Mutating a minibinder against Tctex-1

The target was Tctex-1, with the sequence: MAPDEKSKFDIKAASQILEEVVKKVLKDAVYRADLVPEWQAAIYQESIARLTQLKGTFKYIVTSTILESVGAGVHISSTSLWDAESDGSAVYRFENKSLIAFVYAFGLSV

The starting minibinder had the sequence: SKYTAKQQIKVAKMYLAAFKQTKKMLEEDGYDTEKVKLSGYEFPDEDGEPVKAPIIDEEILKNLLKLAKEDPKEGLRKLRKYKKKMGVLMN

In silico complex, binder last:
């Protein structure tokens, strides 16, 4: 809304950030359960740092799960989970030969 | 710099939505989703330091949201307590 100071959640920018960060951390990773917390922490810290540089007044939440893959290949995708008024969400799905990850960014409008 | 009561409810709903979608997409690909869990960080204040979210348990989260609908003060109190307990354990 033009007179409303609240900005729209930029799903495209958020999804791009998630993709870049997740690929940086996981592209060559081989699944190891003991490394999952470390990988997640790296993803969260970098994603939040980049998201807070976007326009708008959002508090960001980044959450994920990383699982050992039984699957057949590498997938790259993003989608939207949540679209209320000014809040927003983005997701990035990553898969390589050994792991699958879902990473979400939520913007809580403030 | 903490979330309001309404924002806390929204955050819990956001986690549950992520949970539901993750399980749906995994099930479509043939994964067992019974043990799917989420973790995460929240960006809570002006100094920019993220707060570790608890390890998200779907059943606990569903119950807290149900309580928050029926009794918002009690639901919020338990949600804050859950996050504090898990934050201490994770630090």
């Amino acid at each position: 809304m033009a007179p409303d100071e609240k900005s729209k959640f930029d799903i495209k920018a958020a999804s791009q950030i998630l993709e870049e960060v997740v690929k940086k951390v996981l592209k060559d990773a081989v699944y190891r359960a003991d490394l999952v917390p470390e990988w997640q922490a790296a993803i969260y810290q970098e994603s939040i740092a980049r998201l807070t540089q976007l326009k708008g007044t959002f508090k960001y939440i980044v959450t994920s799960t990383i699982l050992e893959s039984v699957g057949a290949g590498v997938h790259i995708s993003s989608t939207s989970l949540w679209d209320a008024e000014s809040d927003g969400s983005a997701v990035y799905r990553f898969e390589n030969k050994s792991l699958i990850a879902f990473v979400y960014a939520f913007g809580l409008s403030v | 710099s903490k979330y309001t009561a309404k924002q806390q409810i929204k955050v819990a709903k956001m986690y549950l939505a992520a949970f539901k979608q993750t399980k749906k997409m995994l099930e479509e690909d043939g994964y067992d989703t019974e043990k799917v869990k989420l973790s995460g960080y929240e960006f809570p204040d002006e100094d920019g330091e993220p707060v570790k979210a608890p390890i998200i348990d779907e059943e606990i989260l569903k119950n807290l949201l149900k309580l928050a609908k029926e009794d918002p003060k009690e639901g919020l109190r338990k949600l804050r307590k859950y996050k504090k307990k898990m934050g201490v354990l994770m630090n």

All structures and outcomes described here are computed predictions, and none was measured in an experiment.

The first step changed Met14 to Trp in the binder's first helix, where the methionine lay against target Phe106 and Leu108. The predicted consequence for complex formation was negligible, and the starting sequence remained the working design. Tryptophan kept both contacts and also reached target Asp87 and Gly107, so covering more surface here seemed to add little.

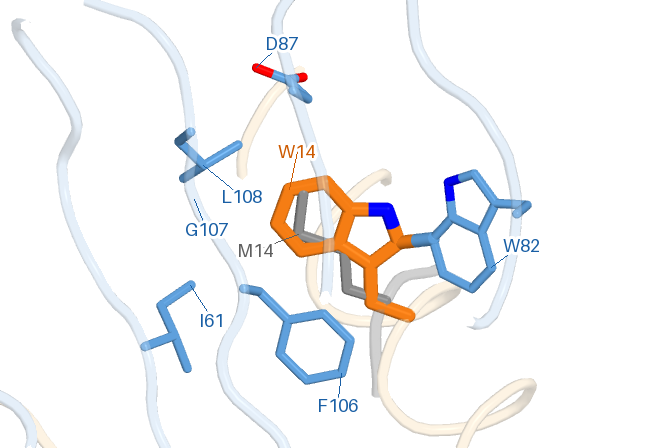
Met14 to Trp near target Asp87, Phe106 and Leu108, with the old side chain gray, the new one orange and target residues blue. Each close-up shows one of several predicted models, with close polar atoms joined by dashes; a bond that most other predictions lack is treated as absent in the text.

The next mutation was Gln21 to Glu in the same helix, where glutamine only grazed target Ser80, Val91 and Tyr104. With it in place, the binder was predicted to outperform the working design, and Glu21 was kept. The glutamate rested against target Leu81 and Tyr104, while binder Leu38 lost touch with target Thr65. A closer fit at position 21 may explain the gain, since no salt bridge appeared.

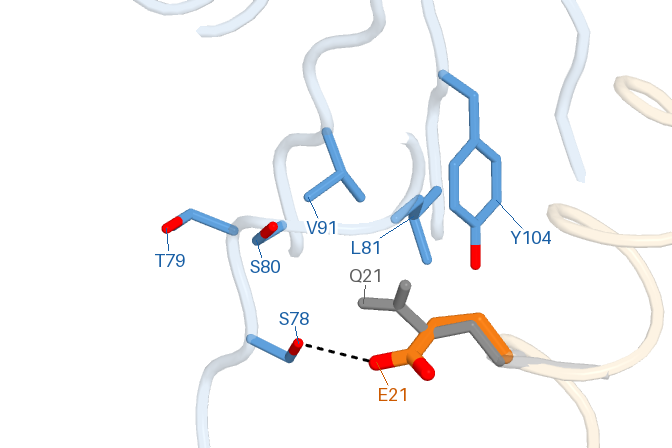
Gln21 to Glu beside target Ser80, Leu81, Val91 and Tyr104.

Farther along the helix, Asp29 to Tyr replaced a residue in light contact with target Arg93 and Ile100. This variant was expected to bind far less tightly than the working design. Tyrosine hydrogen bonded to Arg93 and leaned on Ile100, but binder Gln7 left target Leu108. Asp29 had formed a salt bridge with Arg93 in the starting design, so the missing charge was a plausible cause.

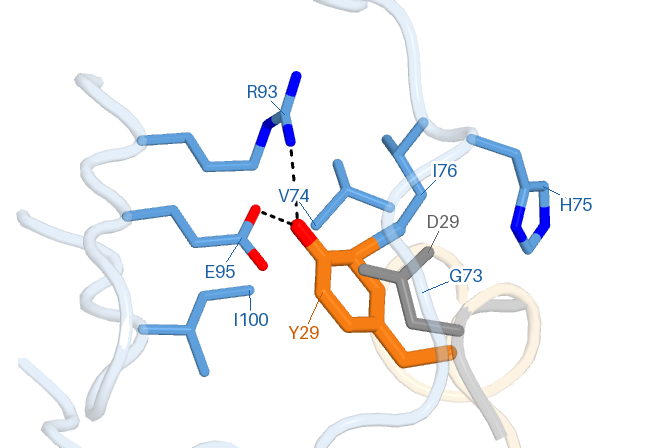
Asp29 to Tyr with target Arg93, Glu95 and Ile100.

Val11 to Asn altered a helix residue that sat against target Ile61. In short, the prediction was much worse. Asparagine still met Ile61, while binder Met14 lost contact with target Asp87. Pressing a polar amide against a hydrocarbon side chain probably cost it hydration without supplying a hydrogen bond partner.

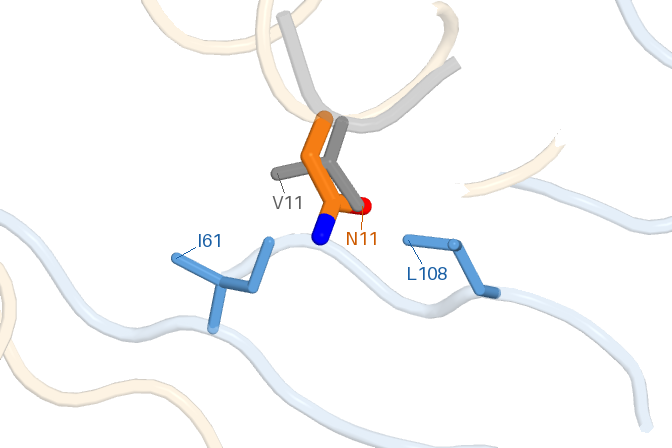
Val11 to Asn near target Ile61 and Leu108.

Tyr41 to Phe came next, in the binder's first strand. The tyrosine touched target Ala41, Tyr44 and Gln45, and its backbone paired with target Val62. Built into the working design, the mutation loosened predicted binding. Phenylalanine only brushed the target, the backbone bond was gone, and binder Glu42 left target Ile61. The hydroxyl may have helped seat the strand, although it had shown no hydrogen bond to the target.

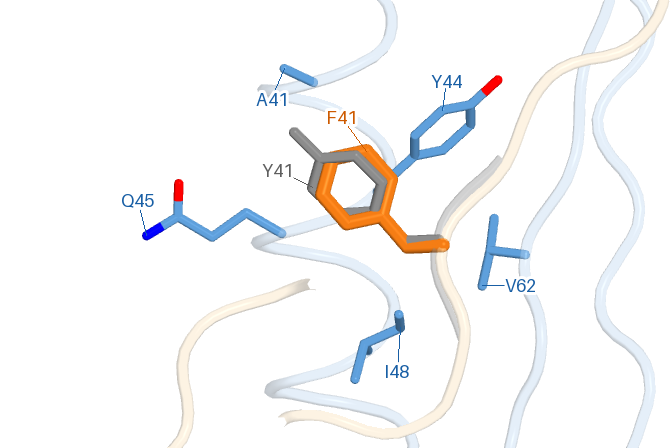
Tyr41 to Phe among target Ala41, Tyr44, Gln45 and Val62.

Gly40 to Ser added a side chain to the neighboring strand position, which had faint contact with target Tyr44, Val62 and Thr63. The model suggested that this hindered recognition of the target. Serine settled against Thr63 and nothing was lost elsewhere, so the contacts did not explain the decline.

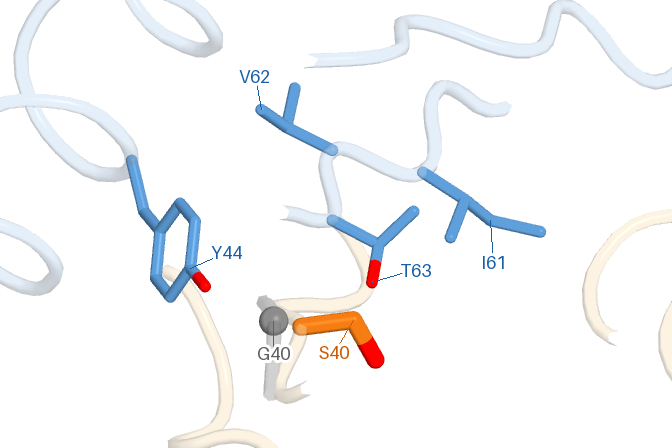
Gly40 to Ser beside target Tyr44, Val62 and Thr63.

The following step combined Thr22 to Val in the helix with Ser39 to Thr in the strand. Thr22 touched target Phe102 and hydrogen bonded to Tyr104, while the Ser39 hydroxyl bonded to target Gln40 and Tyr44. The computed effect on complex formation was a large loss. Both new residues kept their backbone hydrogen bonds but lost those made by the side chains. Valine has no hydroxyl, and threonine's extra methyl may have turned its hydroxyl away, but the blame could not be divided between them.

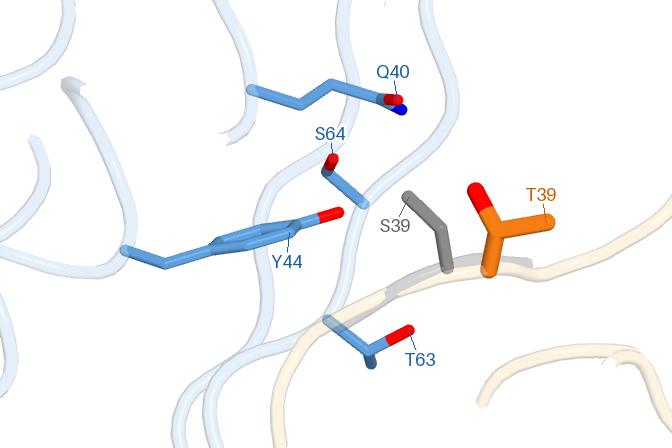
Ser39 to Thr with target Gln40, Tyr44, Thr63 and Ser64.

Thr22 to Met was then made alone, again replacing the threonine beside target Phe102 and Tyr104. With methionine there, the binder fell far short of the working design in the prediction. It touched target Thr65 and Phe102 but lost all hydrogen bonding to Tyr104, and new contacts elsewhere did not compensate. Together with the valine variant, this suggested a need for a small side chain bearing a hydroxyl.

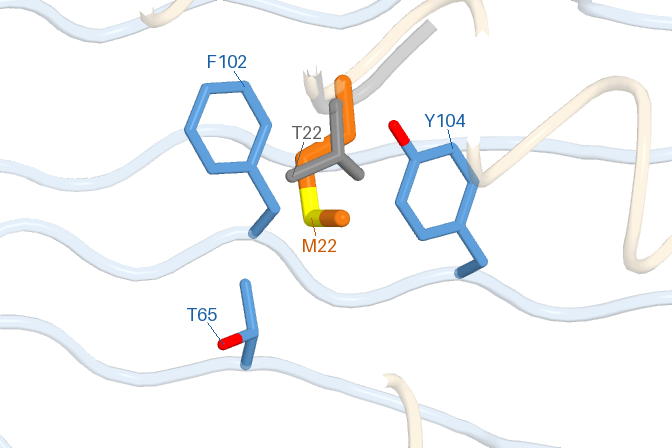
Thr22 to Met near target Thr65, Phe102 and Tyr104.

Val51 to Pro and Lys52 to Arg changed two binder loop residues that had no lasting contact with the target. The variant was expected to bind more tightly than the working design, and both mutations were carried forward. Pro51 just reached target Ala41, while Arg52 found no stable partner. Binder Thr22, Leu38 and Ser39 gained contact with target Thr65, Thr63 and Tyr44, respectively, though Ser39 lost hydrogen bonds to target Gln40 and Thr63. A stiffer loop may have adjusted the fit, but neither mutation was tested alone.

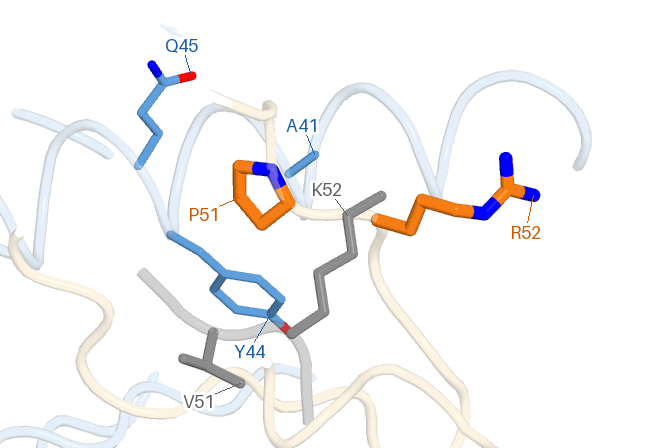
Val51 to Pro and Lys52 to Arg near target Ala41, Tyr44 and Gln45, with the old binder overlaid on the new pose.

Back in the helix, Lys13 to Tyr accompanied Ala18 to Phe. Lys13 skimmed target Trp82, and Ala18 nestled against target Tyr104 and Phe106. The modelled verdict was far worse. Tyr13 held no contact, whereas Phe18 kept alanine's partners and added target Thr63 and Ser89. Meanwhile, binder Met14 lost target Asp87 and Leu108, and binder Ala17 lost target Trp82. The ring at position 18 may have wedged the helix away, though Tyr13 could have contributed.

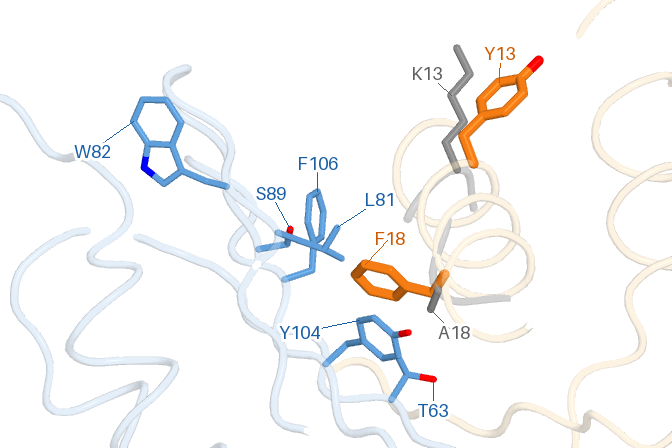
Ala18 to Phe and Lys13 to Tyr with target Trp82, Tyr104 and Phe106.

Lys37 to Asp and Phe43 to Val fell on either side of the binder's strand, where the old residues made backbone hydrogen bonds to target Thr65 and Tyr60, respectively. Introduced into the working design, the pair greatly weakened predicted binding. The variant could not be placed reliably on the target, leaving no trustworthy contacts from which to infer a cause.

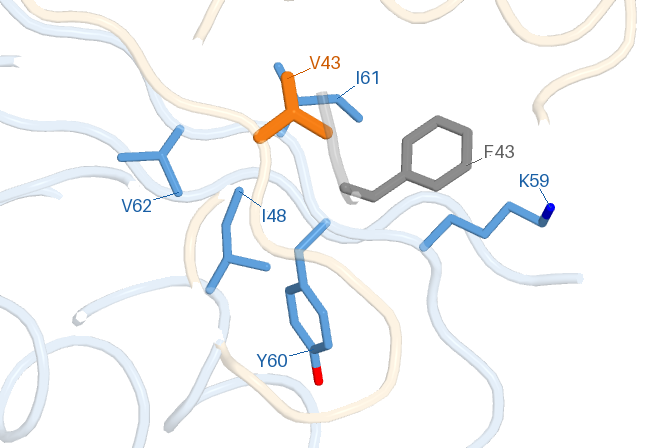
Phe43 to Val near target Ile48, Lys59 and Tyr60, with the variant overlaid on the earlier design's pose.

Phe43 to Glu followed on its own, at a position then held by its backbone pairing with target Tyr60. The model indicated enhanced recognition of the target, and Glu43 joined the working design. Glutamate preserved the pairing, added a side-chain hydrogen bond to the Tyr60 backbone, and lay against target Ile48, Thr52, Lys59 and Tyr60. Binder Pro51 also settled onto target Ala41 and Tyr44. A flexible chain with a polar tip probably suited this strand edge better than a rigid ring.

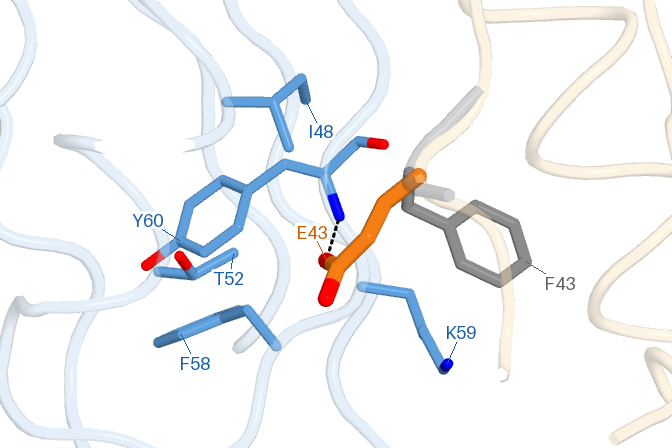
Phe43 to Glu among target Ile48, Thr52, Lys59 and Tyr60.

Asp29 to Met and Glu42 to Phe removed two acidic binder residues. Asp29 formed a salt bridge with target Arg93, and Glu42 touched target Ile61. For complex formation, the predicted result was a loss. Met29 traded the salt bridge for contact with target Ile100, while Phe42 spread over target Lys59, Ile61 and Leu108. Losing the charge at position 29 was a plausible cause, as with tyrosine earlier, but Phe42's share was unknown.

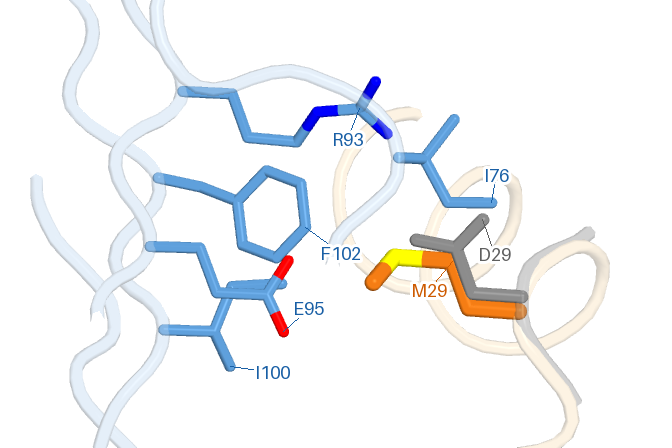
Asp29 to Met beside target Arg93, Glu95 and Ile100.

Leu26 to Met was then paired with Tyr41 to Phe. Leu26, in the helix, touched target Leu67, Ile100 and Phe102, while Tyr41 met target Tyr44 and Ile48 and paired with Val62. With both in place, the binder was predicted to underperform the working design by a wide margin. Met26 lost Ile100, and Phe41 again lost the backbone bond. Phe41 alone had cost less, hinting that leucine's branched shape mattered too, although that comparison involved an earlier working design.

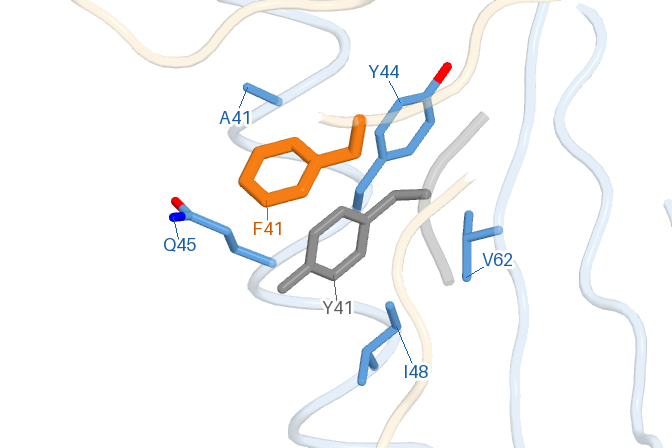
Tyr41 to Phe with target Tyr44, Ile48 and Val62.

Tyr31 to Phe and Ala53 to Ile altered two binder loop positions. Tyr31 hydrogen bonded to target Ser69 and touched Ile100, and Ala53 rested on target Pro37 and Gln40. The variant was expected to bind much less tightly than the working design. Phe31 lost the hydrogen bond and kept only glancing contacts, while Ile53 met target Ala41 and Tyr44 instead. The missing hydroxyl, the added bulk or both could have been responsible.

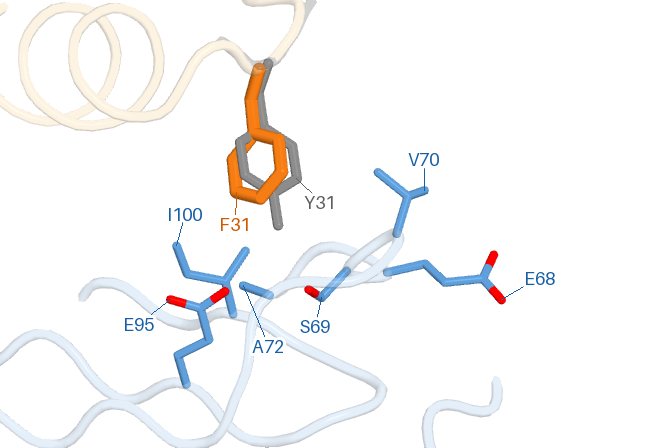
Tyr31 to Phe near target Ser69, Glu95 and Ile100.

Leu38 to Pro came with Glu43 to Thr. Leu38 touched target Thr63, and Glu43 engaged target Ile48, Thr52, Lys59 and Tyr60. Put briefly, the computed outcome was far worse. Pro38 only grazed target Ser64 and Thr65. Thr43 kept the hydrogen bonds to Tyr60 but no longer reached Ile48 or Thr52, and binder Thr22 lost its bonds to target Tyr104. Proline may have distorted the approach to the strand, or threonine may have been too short.

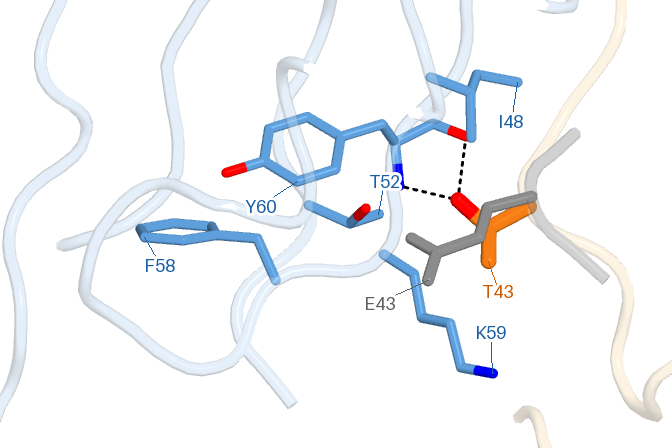
Glu43 to Thr with target Ile48, Thr52, Lys59 and Tyr60.

Val36 to Gly removed a binder loop side chain that scarcely reached target Thr65. Placed in the working design, the mutation sharply loosened predicted binding. Glycine made no lasting contact and the binder shifted, with Lys37 losing its backbone bond to target Thr65 and Leu38 leaving target Thr63. Valine probably steadied the loop leading into the strand, a role that its slight contact with the target did not reveal.

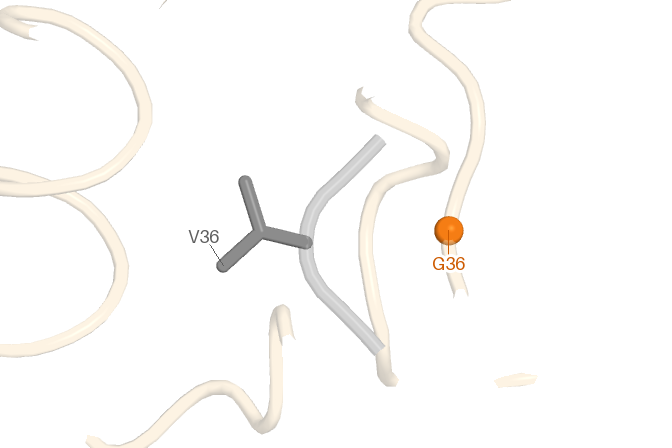
Val36 to Gly with the old binder overlaid on the new pose and no target residue near enough to draw.

The best design overall carried Gln21 to Glu, Phe43 to Glu, Val51 to Pro and Lys52 to Arg. It was predicted to bind far better than the starting design, and its interface was modelled with confidence.

Its sequence was: SKYTAKQQIKVAKMYLAAFKETKKMLEEDGYDTEKVKLSGYEEPDEDGEPPRAPIIDEEILKNLLKLAKEDPKEGLRKLRKYKKKMGVLMN

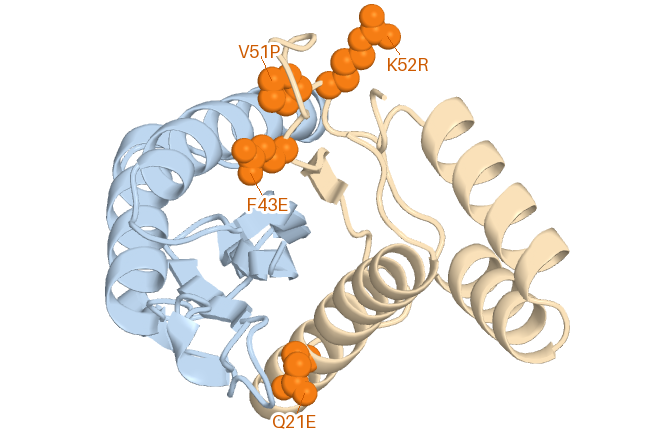
The whole final complex, with the target pale blue, the binder pale orange and side chains that differ from the start as orange spheres.

The predictions favored a binder that laid a helix across the target's sheet and paired its backbone with target Tyr60, Val62 and Ser64. Along the helix, they favored nonpolar side chains at binder position 11 against target Ile61, at 14 against target Phe106 and Leu108, where methionine and tryptophan served about equally, and probably leucine at 26 against target Leu67, Ile100 and Phe102. Around target Tyr104, they preferred glutamate at binder position 21, threonine at 22 and probably a small residue at 18. Aspartate at 29 suited target Arg93.

In and around the binder's strand, the predictions favored valine at 36, glycine at 40, tyrosine at 41 and glutamate at 43. Support for binder Tyr31, Leu38, Ser39, Ala53 and the Pro51 and Arg52 pair was less direct, since those positions changed only in combination. The changes to avoid were removing hydroxyls at the interface, replacing the charge facing target Arg93, setting an amide at position 11, crowding the small positions and putting glycine at 36. Larger side chains often touched more of the target without improving predicted binding.